The starting design was a 68-residue minibinder, modelled against the protein component of ribonuclease P from Anaplasma.

Target sequence: MRLRGVVTLKKRREFSHARFSGRSASSGGLLLQAVEDPAGPSGSAGLVRVGFTVSKKSGNSVVRNRIRRRLRVVAQDVISASAARGFCYVFVSSSRLSYAKVSDLRSSLVSCLKRLKLYTPASD

Starting binder: QPPPTEEEAEDAKFYLEILADNGSEEAREALRLAEEAGGEAGNRLLYYYSQLLKRSGVDEYFDYDADQ

The two are predicted to dock like this:
Amino acid sequence: MRLRGVVTLKKRREFSHARFSGRSASSGGLLLQAVEDPAGPSGSAGLVRVGFTVSKKSGNSVVRNRIRRRLRVVAQDVISASAARGFCYVFVSSSRLSYAKVSDLRSSLVSCLKRLKLYTPASD
Amino acid sequence: QPPPTEEEAEDAKFYLEILADNGSEEAREALRLAEEAGGEAGNRLLYYYSQLLKRSGVDEYFDYDADQ
């Protein structure tokens, strides 16, 4: 599924970089990792880069795909509008999210961004 | 080397719990040791092991939305 307003991470080393070198915060069963984008805020044509991971214990493939779809919706809604530029964001989810609604995930993501001091909603 | 904050320790614990739920014996032992130590010592263990295990073998526990 194509995301609007963000660019997806495509290489495993990008996920590893966020894991090794990034900062993280958790809320509501969601762990958000953030790492400075080596290309800076204007990289990827100014779009924010996002990656998605789901633990294998979160459920069968149907459940895991559902979690993934909901995280993508939340990323389009929140990351593109309210997350600091110049960072890559990786969503790490667990079995706690098997039945999480989009509204729950949105709240968890905003909480993670606030804890990381990367929540920058448009003020104008 | 300052101690981890309470938030950092809580995040580390959550990460270790994910790994333990997915079959990591190292994460399970780390959680046990941290609980046994408690307090700041427990928090240091949580943080230490979370950093250590981030570098090893975690790809087997997760589905990545990536080309490779």

The binder's first helix lay across target S26, L31 and S94, with its E7 and D11 forming salt bridges to target R115. Its third helix ended against target R19 and F20. A loop then led into a short strand, residues 62 to 65, which paired backbone to backbone with target F52 and V54 and offered acidic side chains to nearby arginines.

All structures and binding outcomes here were computed, and none was measured. Each candidate was made from, and compared with, the best design so far, called the reference.

## Candidate 1: N22->Q and D63->T

Binder N22, in the first helix, hydrogen-bonded to the backbone of target K57. D63, in the strand, paired with target V54 and formed salt bridges to R64 and R68. With both substitutions, the complex was predicted to be less stable. No reliable pose emerged. Losing a negative charge beside the arginines was a plausible cause, though the longer amide at 22 may also have contributed.

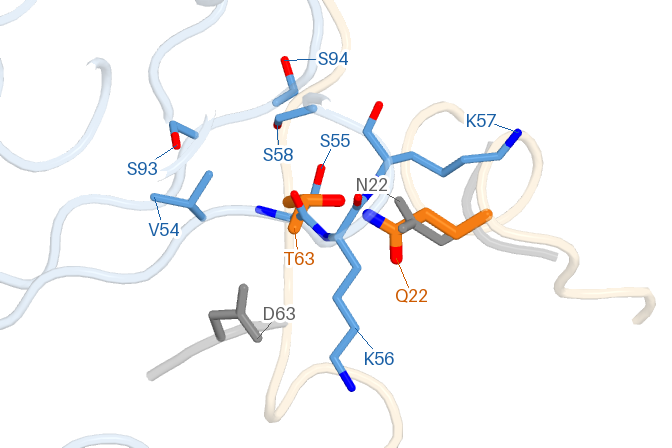
D63->T and N22->Q laid onto the earlier pose near target V54, K56 and K57, with old side chains gray, new ones orange and target residues blue. Here and below, any dashes link polar atoms that lie close in one sampled model; the text follows the consensus of the predictions, so the two can differ.

## Candidate 2: S56->G and Y64->F

Binder loop residue S56 had no steady contact, while Y64, in the strand, lay against target F15 and T53 and hydrogen-bonded to R19. This variant was expected to bind more tightly, and it became the reference. F64 kept the packing without the hydrogen bond, and G56 only grazed target R19. The site may have preferred a nonpolar ring, or glycine may have eased the turn out of the helix.

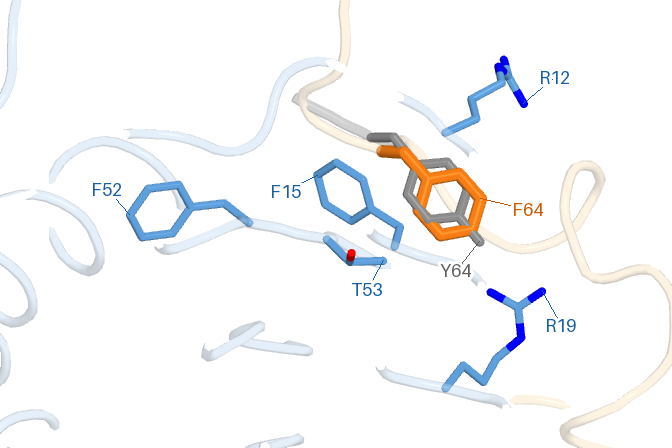
Y64->F beside target F15, R19 and T53.

## Candidate 3: F62->L and A66->Y

Binder F62, in the strand, rested on target T53, S55 and V92, and A66, just beyond it, touched target K11 and F15. Together the substitutions were predicted to hinder binding severely. The binder could not be placed with confidence, so no contacts explained the loss or singled out either change.

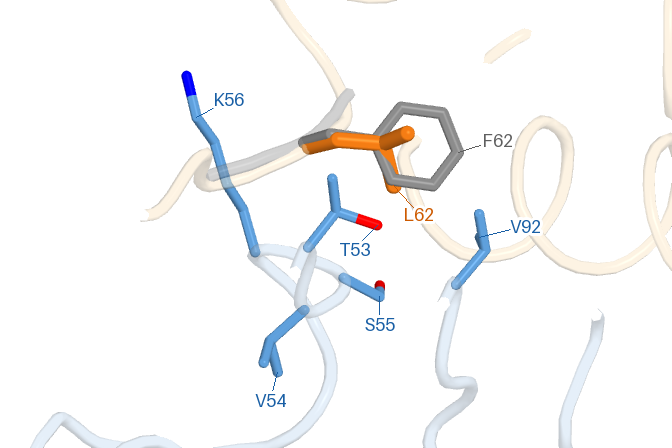
F62->L near target T53, S55 and V92.

## Candidate 4: K54->G

Binder K54, in the third helix, leaned on target R19 and hydrogen-bonded to it through its own backbone. The glycine variant behaved as a weaker binder in the modelling, and its pose was uncertain. Glycine can still make backbone hydrogen bonds, so lost side-chain packing or a frayed helix end seemed the likelier cause.

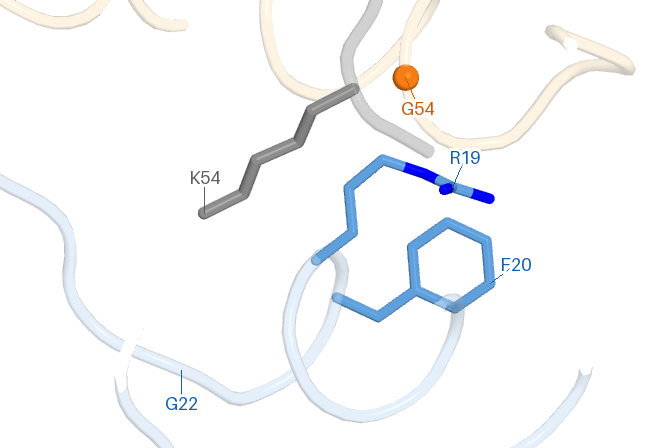
K54->G beside target R19 and F20.

## Candidate 5: A66->Y

Binder A66, the loop residue touching target K11 and F15, was now changed alone. Affinity was estimated to be close to that of the reference, which was kept. Y66 added contact with target R12, but binder D67 lost its backbone hydrogen bond to target K10, perhaps cancelling the gain. This substitution alone therefore did not account for candidate 3.

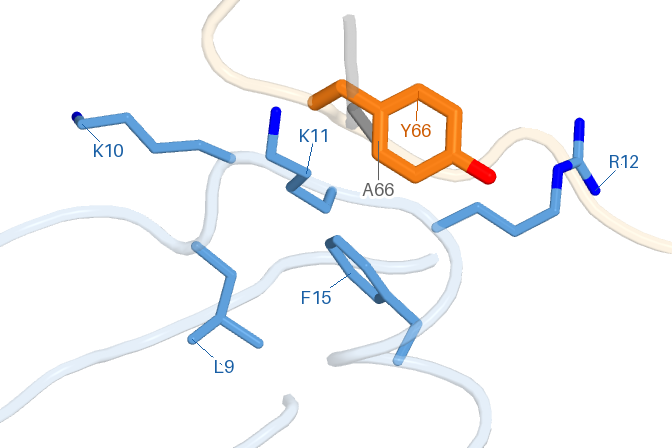
A66->Y among target K10, K11, R12 and F15.

## Candidate 6: F14->Q and D65->R

Binder F14, in the first helix, nestled among target S26, G29, L31, S94 and R96. D65, in the strand, paired with target F52 and formed a salt bridge to R72. The pair amounted to a large downgrade in predicted binding, with no dependable pose. Either change could have been responsible: glutamine removed a well-packed ring, and arginine brought positive charge to an already positive surface.

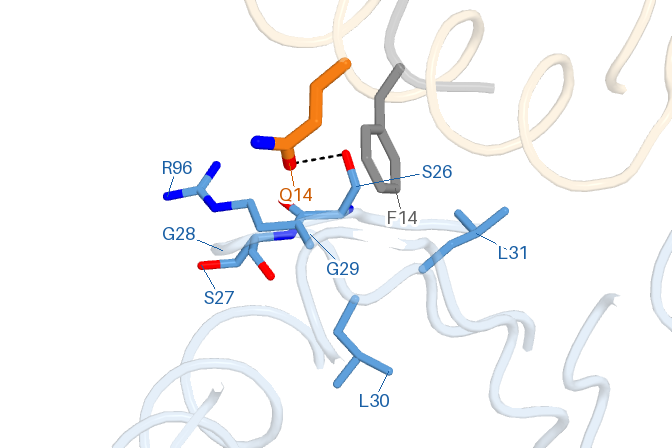
F14->Q near target S26, G29, L31 and R96.

## Candidate 7: E60->K and F62->L

Binder loop residue E60 only brushed target K56, while F62 covered target T53, S55 and V92. With these substitutions the complex was predicted to be more stable, and both were carried forward. K60 remained peripheral, L62 kept T53 and S55 but lost V92, and binder D65 gained packing against target R68. These contacts did not readily explain the gain. L62 had also appeared in candidate 3, so its accompanying substitution evidently mattered.

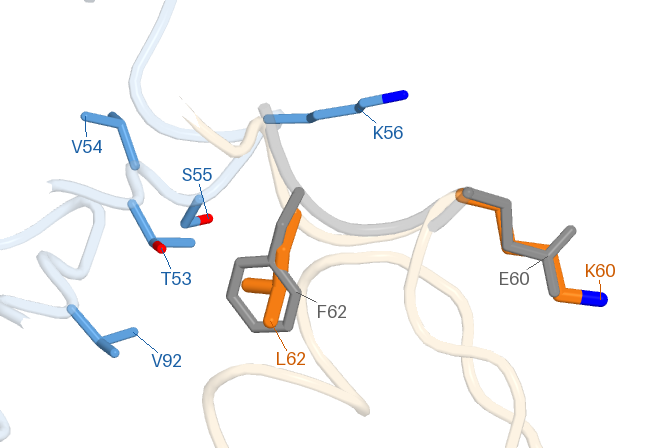
F62->L and E60->K near target T53, S55, K56 and V92.

## Candidate 8: D11->T

Binder D11, in the first helix, touched target A25, hydrogen-bonded to the backbone and side chain of S26, and formed a salt bridge to R115. The threonine variant was expected to bind much more tightly and became the reference.

T11 kept the bond to the S26 backbone and packed against both S24 and A25. Binder E10 took over the salt bridge to R115, and farther away binder K54 gained packing and a hydrogen bond with target F20. Threonine, with a methyl beside its hydroxyl, probably suited this close approach to the target's backbone because it is less costly to strip of water than a charged aspartate.

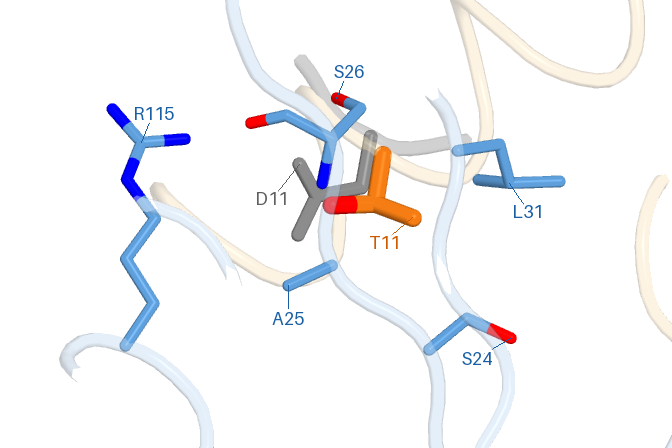
D11->T beside target S24, A25, S26 and R115.

## Candidate 9: D65->Y

Binder D65 paired with the backbone of target F52, lay against R68 and formed a salt bridge to R72. Tyrosine was predicted to hinder binding greatly. Y65 made only glancing contact with target F15 and F52, and both the backbone bond and the salt bridge disappeared. A bulky neutral ring apparently could not hold this end of the strand in place.

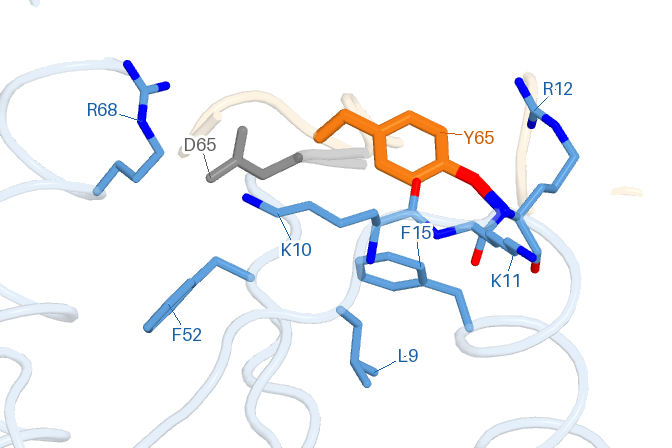
D65->Y near target F15, F52 and R68.

## Candidate 10: V58->A

Binder V58, in the loop before the strand, rested against target R19. In the modelling, the alanine variant behaved as a badly compromised binder. A58 still reached R19, but binder K54 lost target F20, and binder L62 shifted from target T53 to V92. Valine's branched side chain may have braced the loop, positioning the segments on either side.

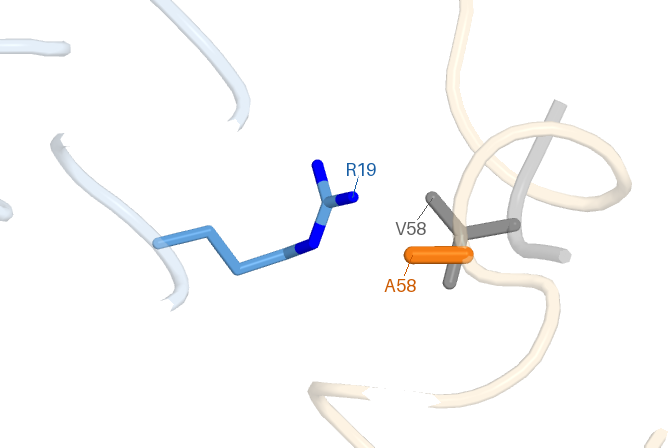
V58->A beside target R19.

## Candidate 11: R55->A

Binder R55, at the end of the third helix, packed against target F20 and hydrogen-bonded to its backbone. The variant's affinity was estimated to be lower than the reference's. A55 still touched F20, but the hydrogen bond was gone, as were binder K54's contacts with that residue. Arginine's long, hydrogen-donating side chain probably helped tether the helix.

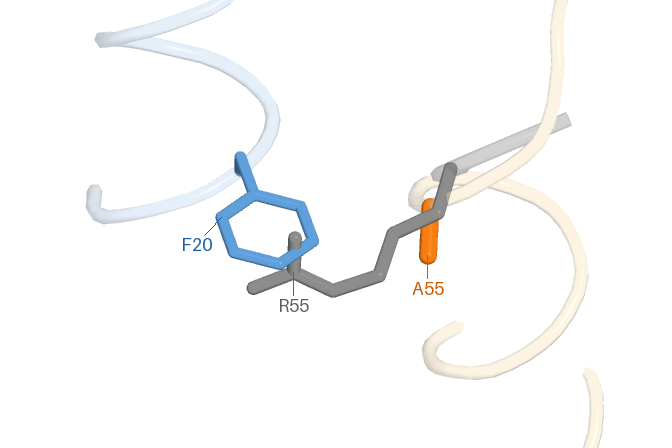
R55->A beside target F20.

## Candidate 12: D59->S and L62->Y

Binder loop residue D59 formed a salt bridge to target R12 and a backbone hydrogen bond to K56, while L62 sat on target T53 and S55. The pair was a large downgrade to computed binding. S59 held no steady contact, Y62 lay against target V92 instead, and binder N22 traded its bonds to the target's K56 and K57 backbone for one to S55. Lost charge, added bulk or both could have been the cause.

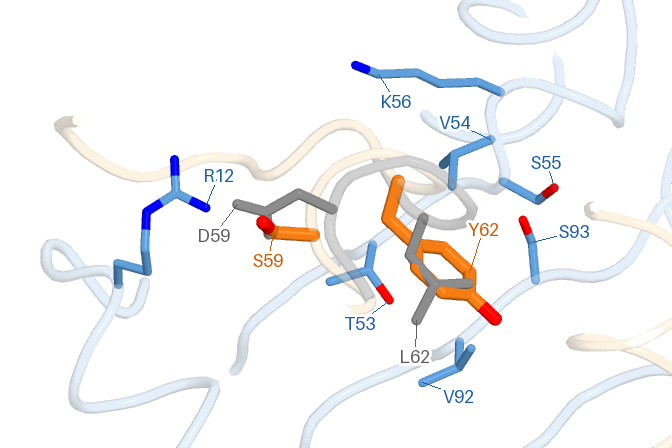
L62->Y and D59->S near target R12, T53, S55 and V92.

## Candidate 13: Y15->R

Binder Y15, in the first helix, touched target L31. With arginine there, the complex was predicted to be far less stable, and no trustworthy pose was found. A charged group was probably a poor replacement for a ring against leucine, particularly on a target so rich in positive residues.

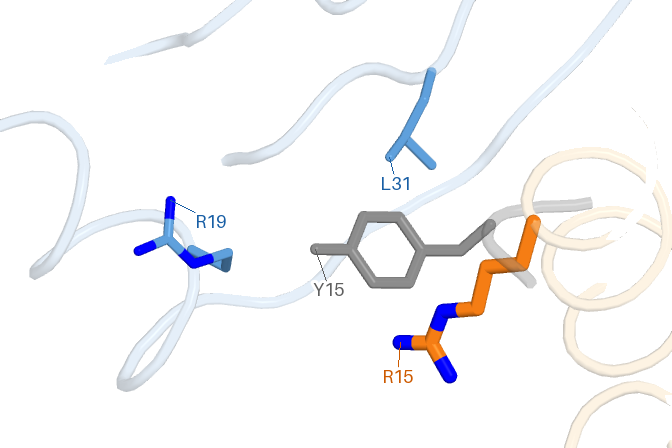
Y15->R near target R19 and L31.

## Candidate 14: D21->E and F64->Y

Binder D21, in the first helix, scarcely reached target K57, and F64 packed against target F15 and T53. This variant was expected to bind much more weakly. E21 gained hydrogen bonds to target S55 and S95, and Y64 added contact with target R12, but binder T11 lost its hold on target A25 and S26. The new contacts may have come at the expense of better ones, though the two substitutions could not be separated here.

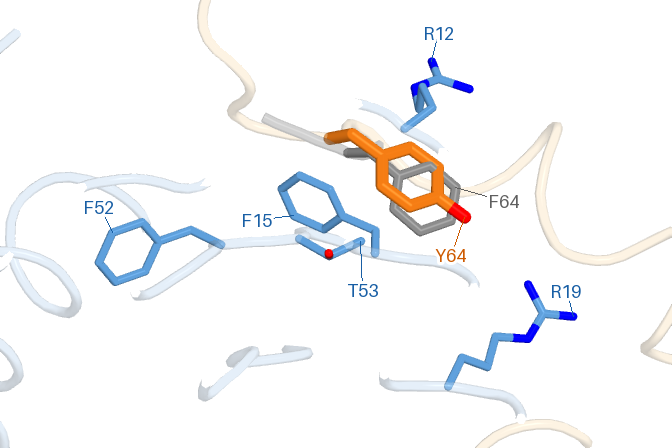
F64->Y near target R12, F15 and T53.

## Candidate 15: Y61->W and L62->F

Binder loop residue Y61 paired through its backbone with target K56, and L62 contacted target T53 and S55. Enlarging both was predicted to hinder binding. W61 kept the backbone bond and F62 regained target V92, but binder N22 and D59 lost their hydrogen bonds with target K56. The added bulk may have disturbed the fit around that lysine.

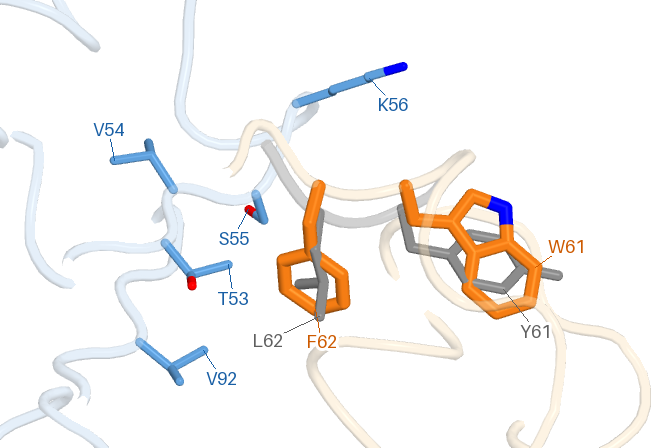
L62->F and Y61->W near target T53, S55, K56 and V92.

## Candidate 16: F14->L and F64->W

Binder F14 filled the patch formed by target S26, G29, L31, S94 and R96, while F64 lay on target F15 and T53. The variant behaved as a much poorer binder in the modelling, and its pose shifted. L14 no longer reached S26 or S94, and W64 left F15 for target V54 and S55. Leucine may have been too small for its site, tryptophan too large, or both.

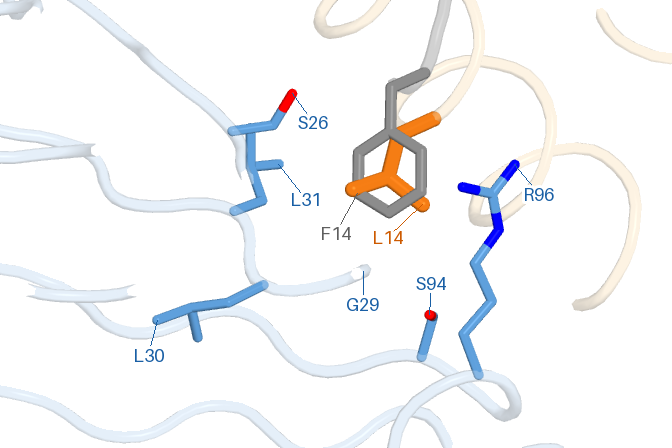
F14->L among target S26, G29, L31, S94 and R96.

## Candidate 17: F64->Y

Binder F64, against target F15 and T53, was returned to the starting tyrosine with no other change. Affinity was estimated to be far lower than the reference's. Y64 recovered its hydrogen bond to target R19 and touched R12, while binder K54 lost target F20 and binder L62 lost target T53. Accommodating the hydroxyl seemed to cost more than its bond returned. This suggested that position 64 had contributed to both the gain in candidate 2 and the loss in candidate 14.

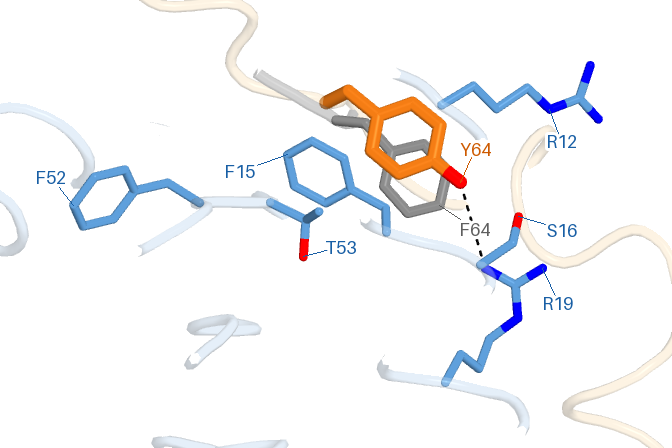
F64->Y beside target R12, F15, R19 and T53.

## Candidate 18: F14->Y

Binder F14, seated among target S26, G29, L31, S94 and R96, likewise received a hydroxyl. This was a large downgrade to predicted binding. Y14 hydrogen-bonded to target S94 and the G29 backbone, but binder K54 lost target F20 and binder D59 lost its bond to target K56. The local contacts did not explain the drop, though satisfying the hydroxyl may have nudged the rest of the interface.

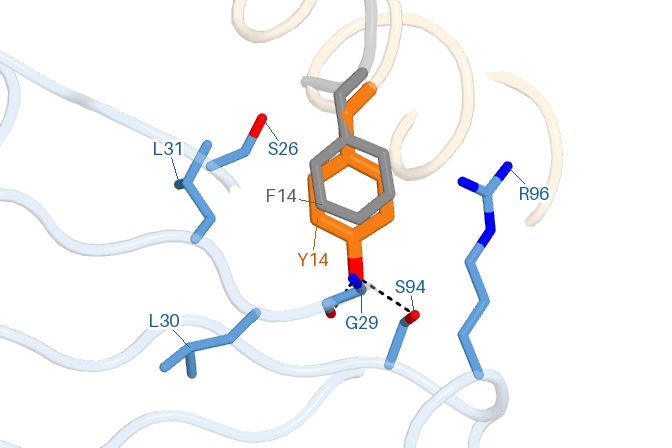
F14->Y among target G29, L31, S94 and R96.

## Candidate 19: R55->K and D65->S

Binder R55 hydrogen-bonded to the backbone of target F20, and D65 engaged target F52, R68 and R72. With both substitutions, the complex was predicted to be far less stable. K55 touched F20 without the hydrogen bond. S65 preserved the strand pairing with F52 but lost both arginines. Either loss could have mattered, in keeping with candidates 9 and 11.

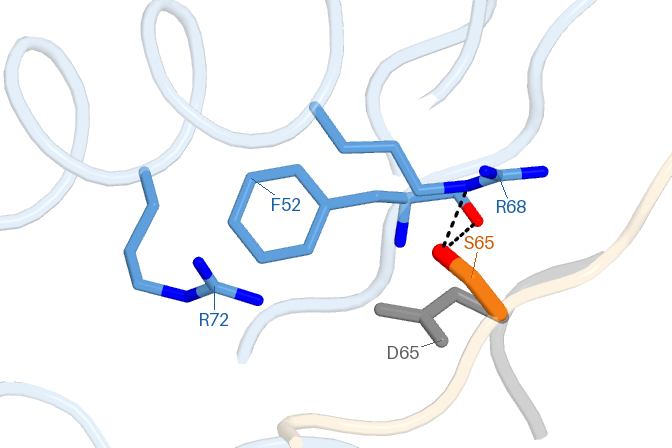
D65->S near target F52, R68 and R72.

## The final design and what the predictions favored

The best design was candidate 8, which carried D11->T, S56->G, E60->K, F62->L and Y64->F and was predicted to bind far better than the start.

Final binder: QPPPTEEEAETAKFYLEILADNGSEEAREALRLAEEAGGEAGNRLLYYYSQLLKRGGVDKYLDFDADQ

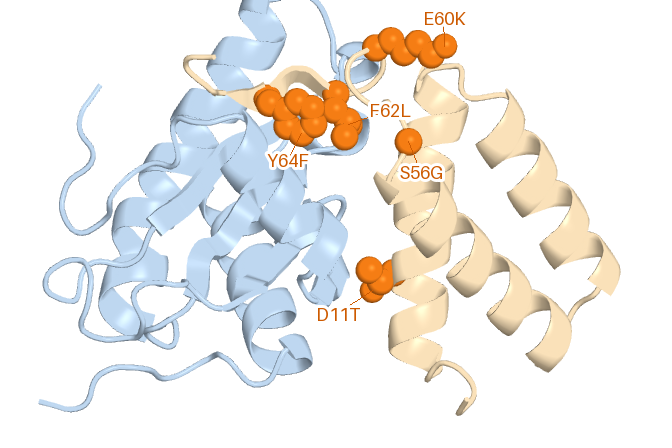
The final complex, with the target pale blue, the binder pale orange and side chains that differ from the start shown as orange spheres.

In the binder's first helix, the predictions favored a small, uncharged threonine at 11 against target S24 to S26, leaving target R115 to binder E7 and E10. They also favored phenylalanine at 14 and tyrosine over arginine at 15, both against target L31. Around target R19 and F20, they preferred the binder's long K54 and R55 and branched V58 to glycine or alanine.

Along the binder's strand, they favored intact backbone pairing, leucine at 62 in the company of K60, and phenylalanine at 64. Binder aspartates faced the target's arginines: D59 met R12, D63 met R64 and R68, and D65 met R72. Of these, only D65 was changed alone, so the case for the others was less direct.

The predictions argued against removing those acids, trimming the side chains around target R19 and F20, or adding a hydroxyl to the binder's rings at 14 and 64, where new hydrogen bonds came with much weaker computed binding.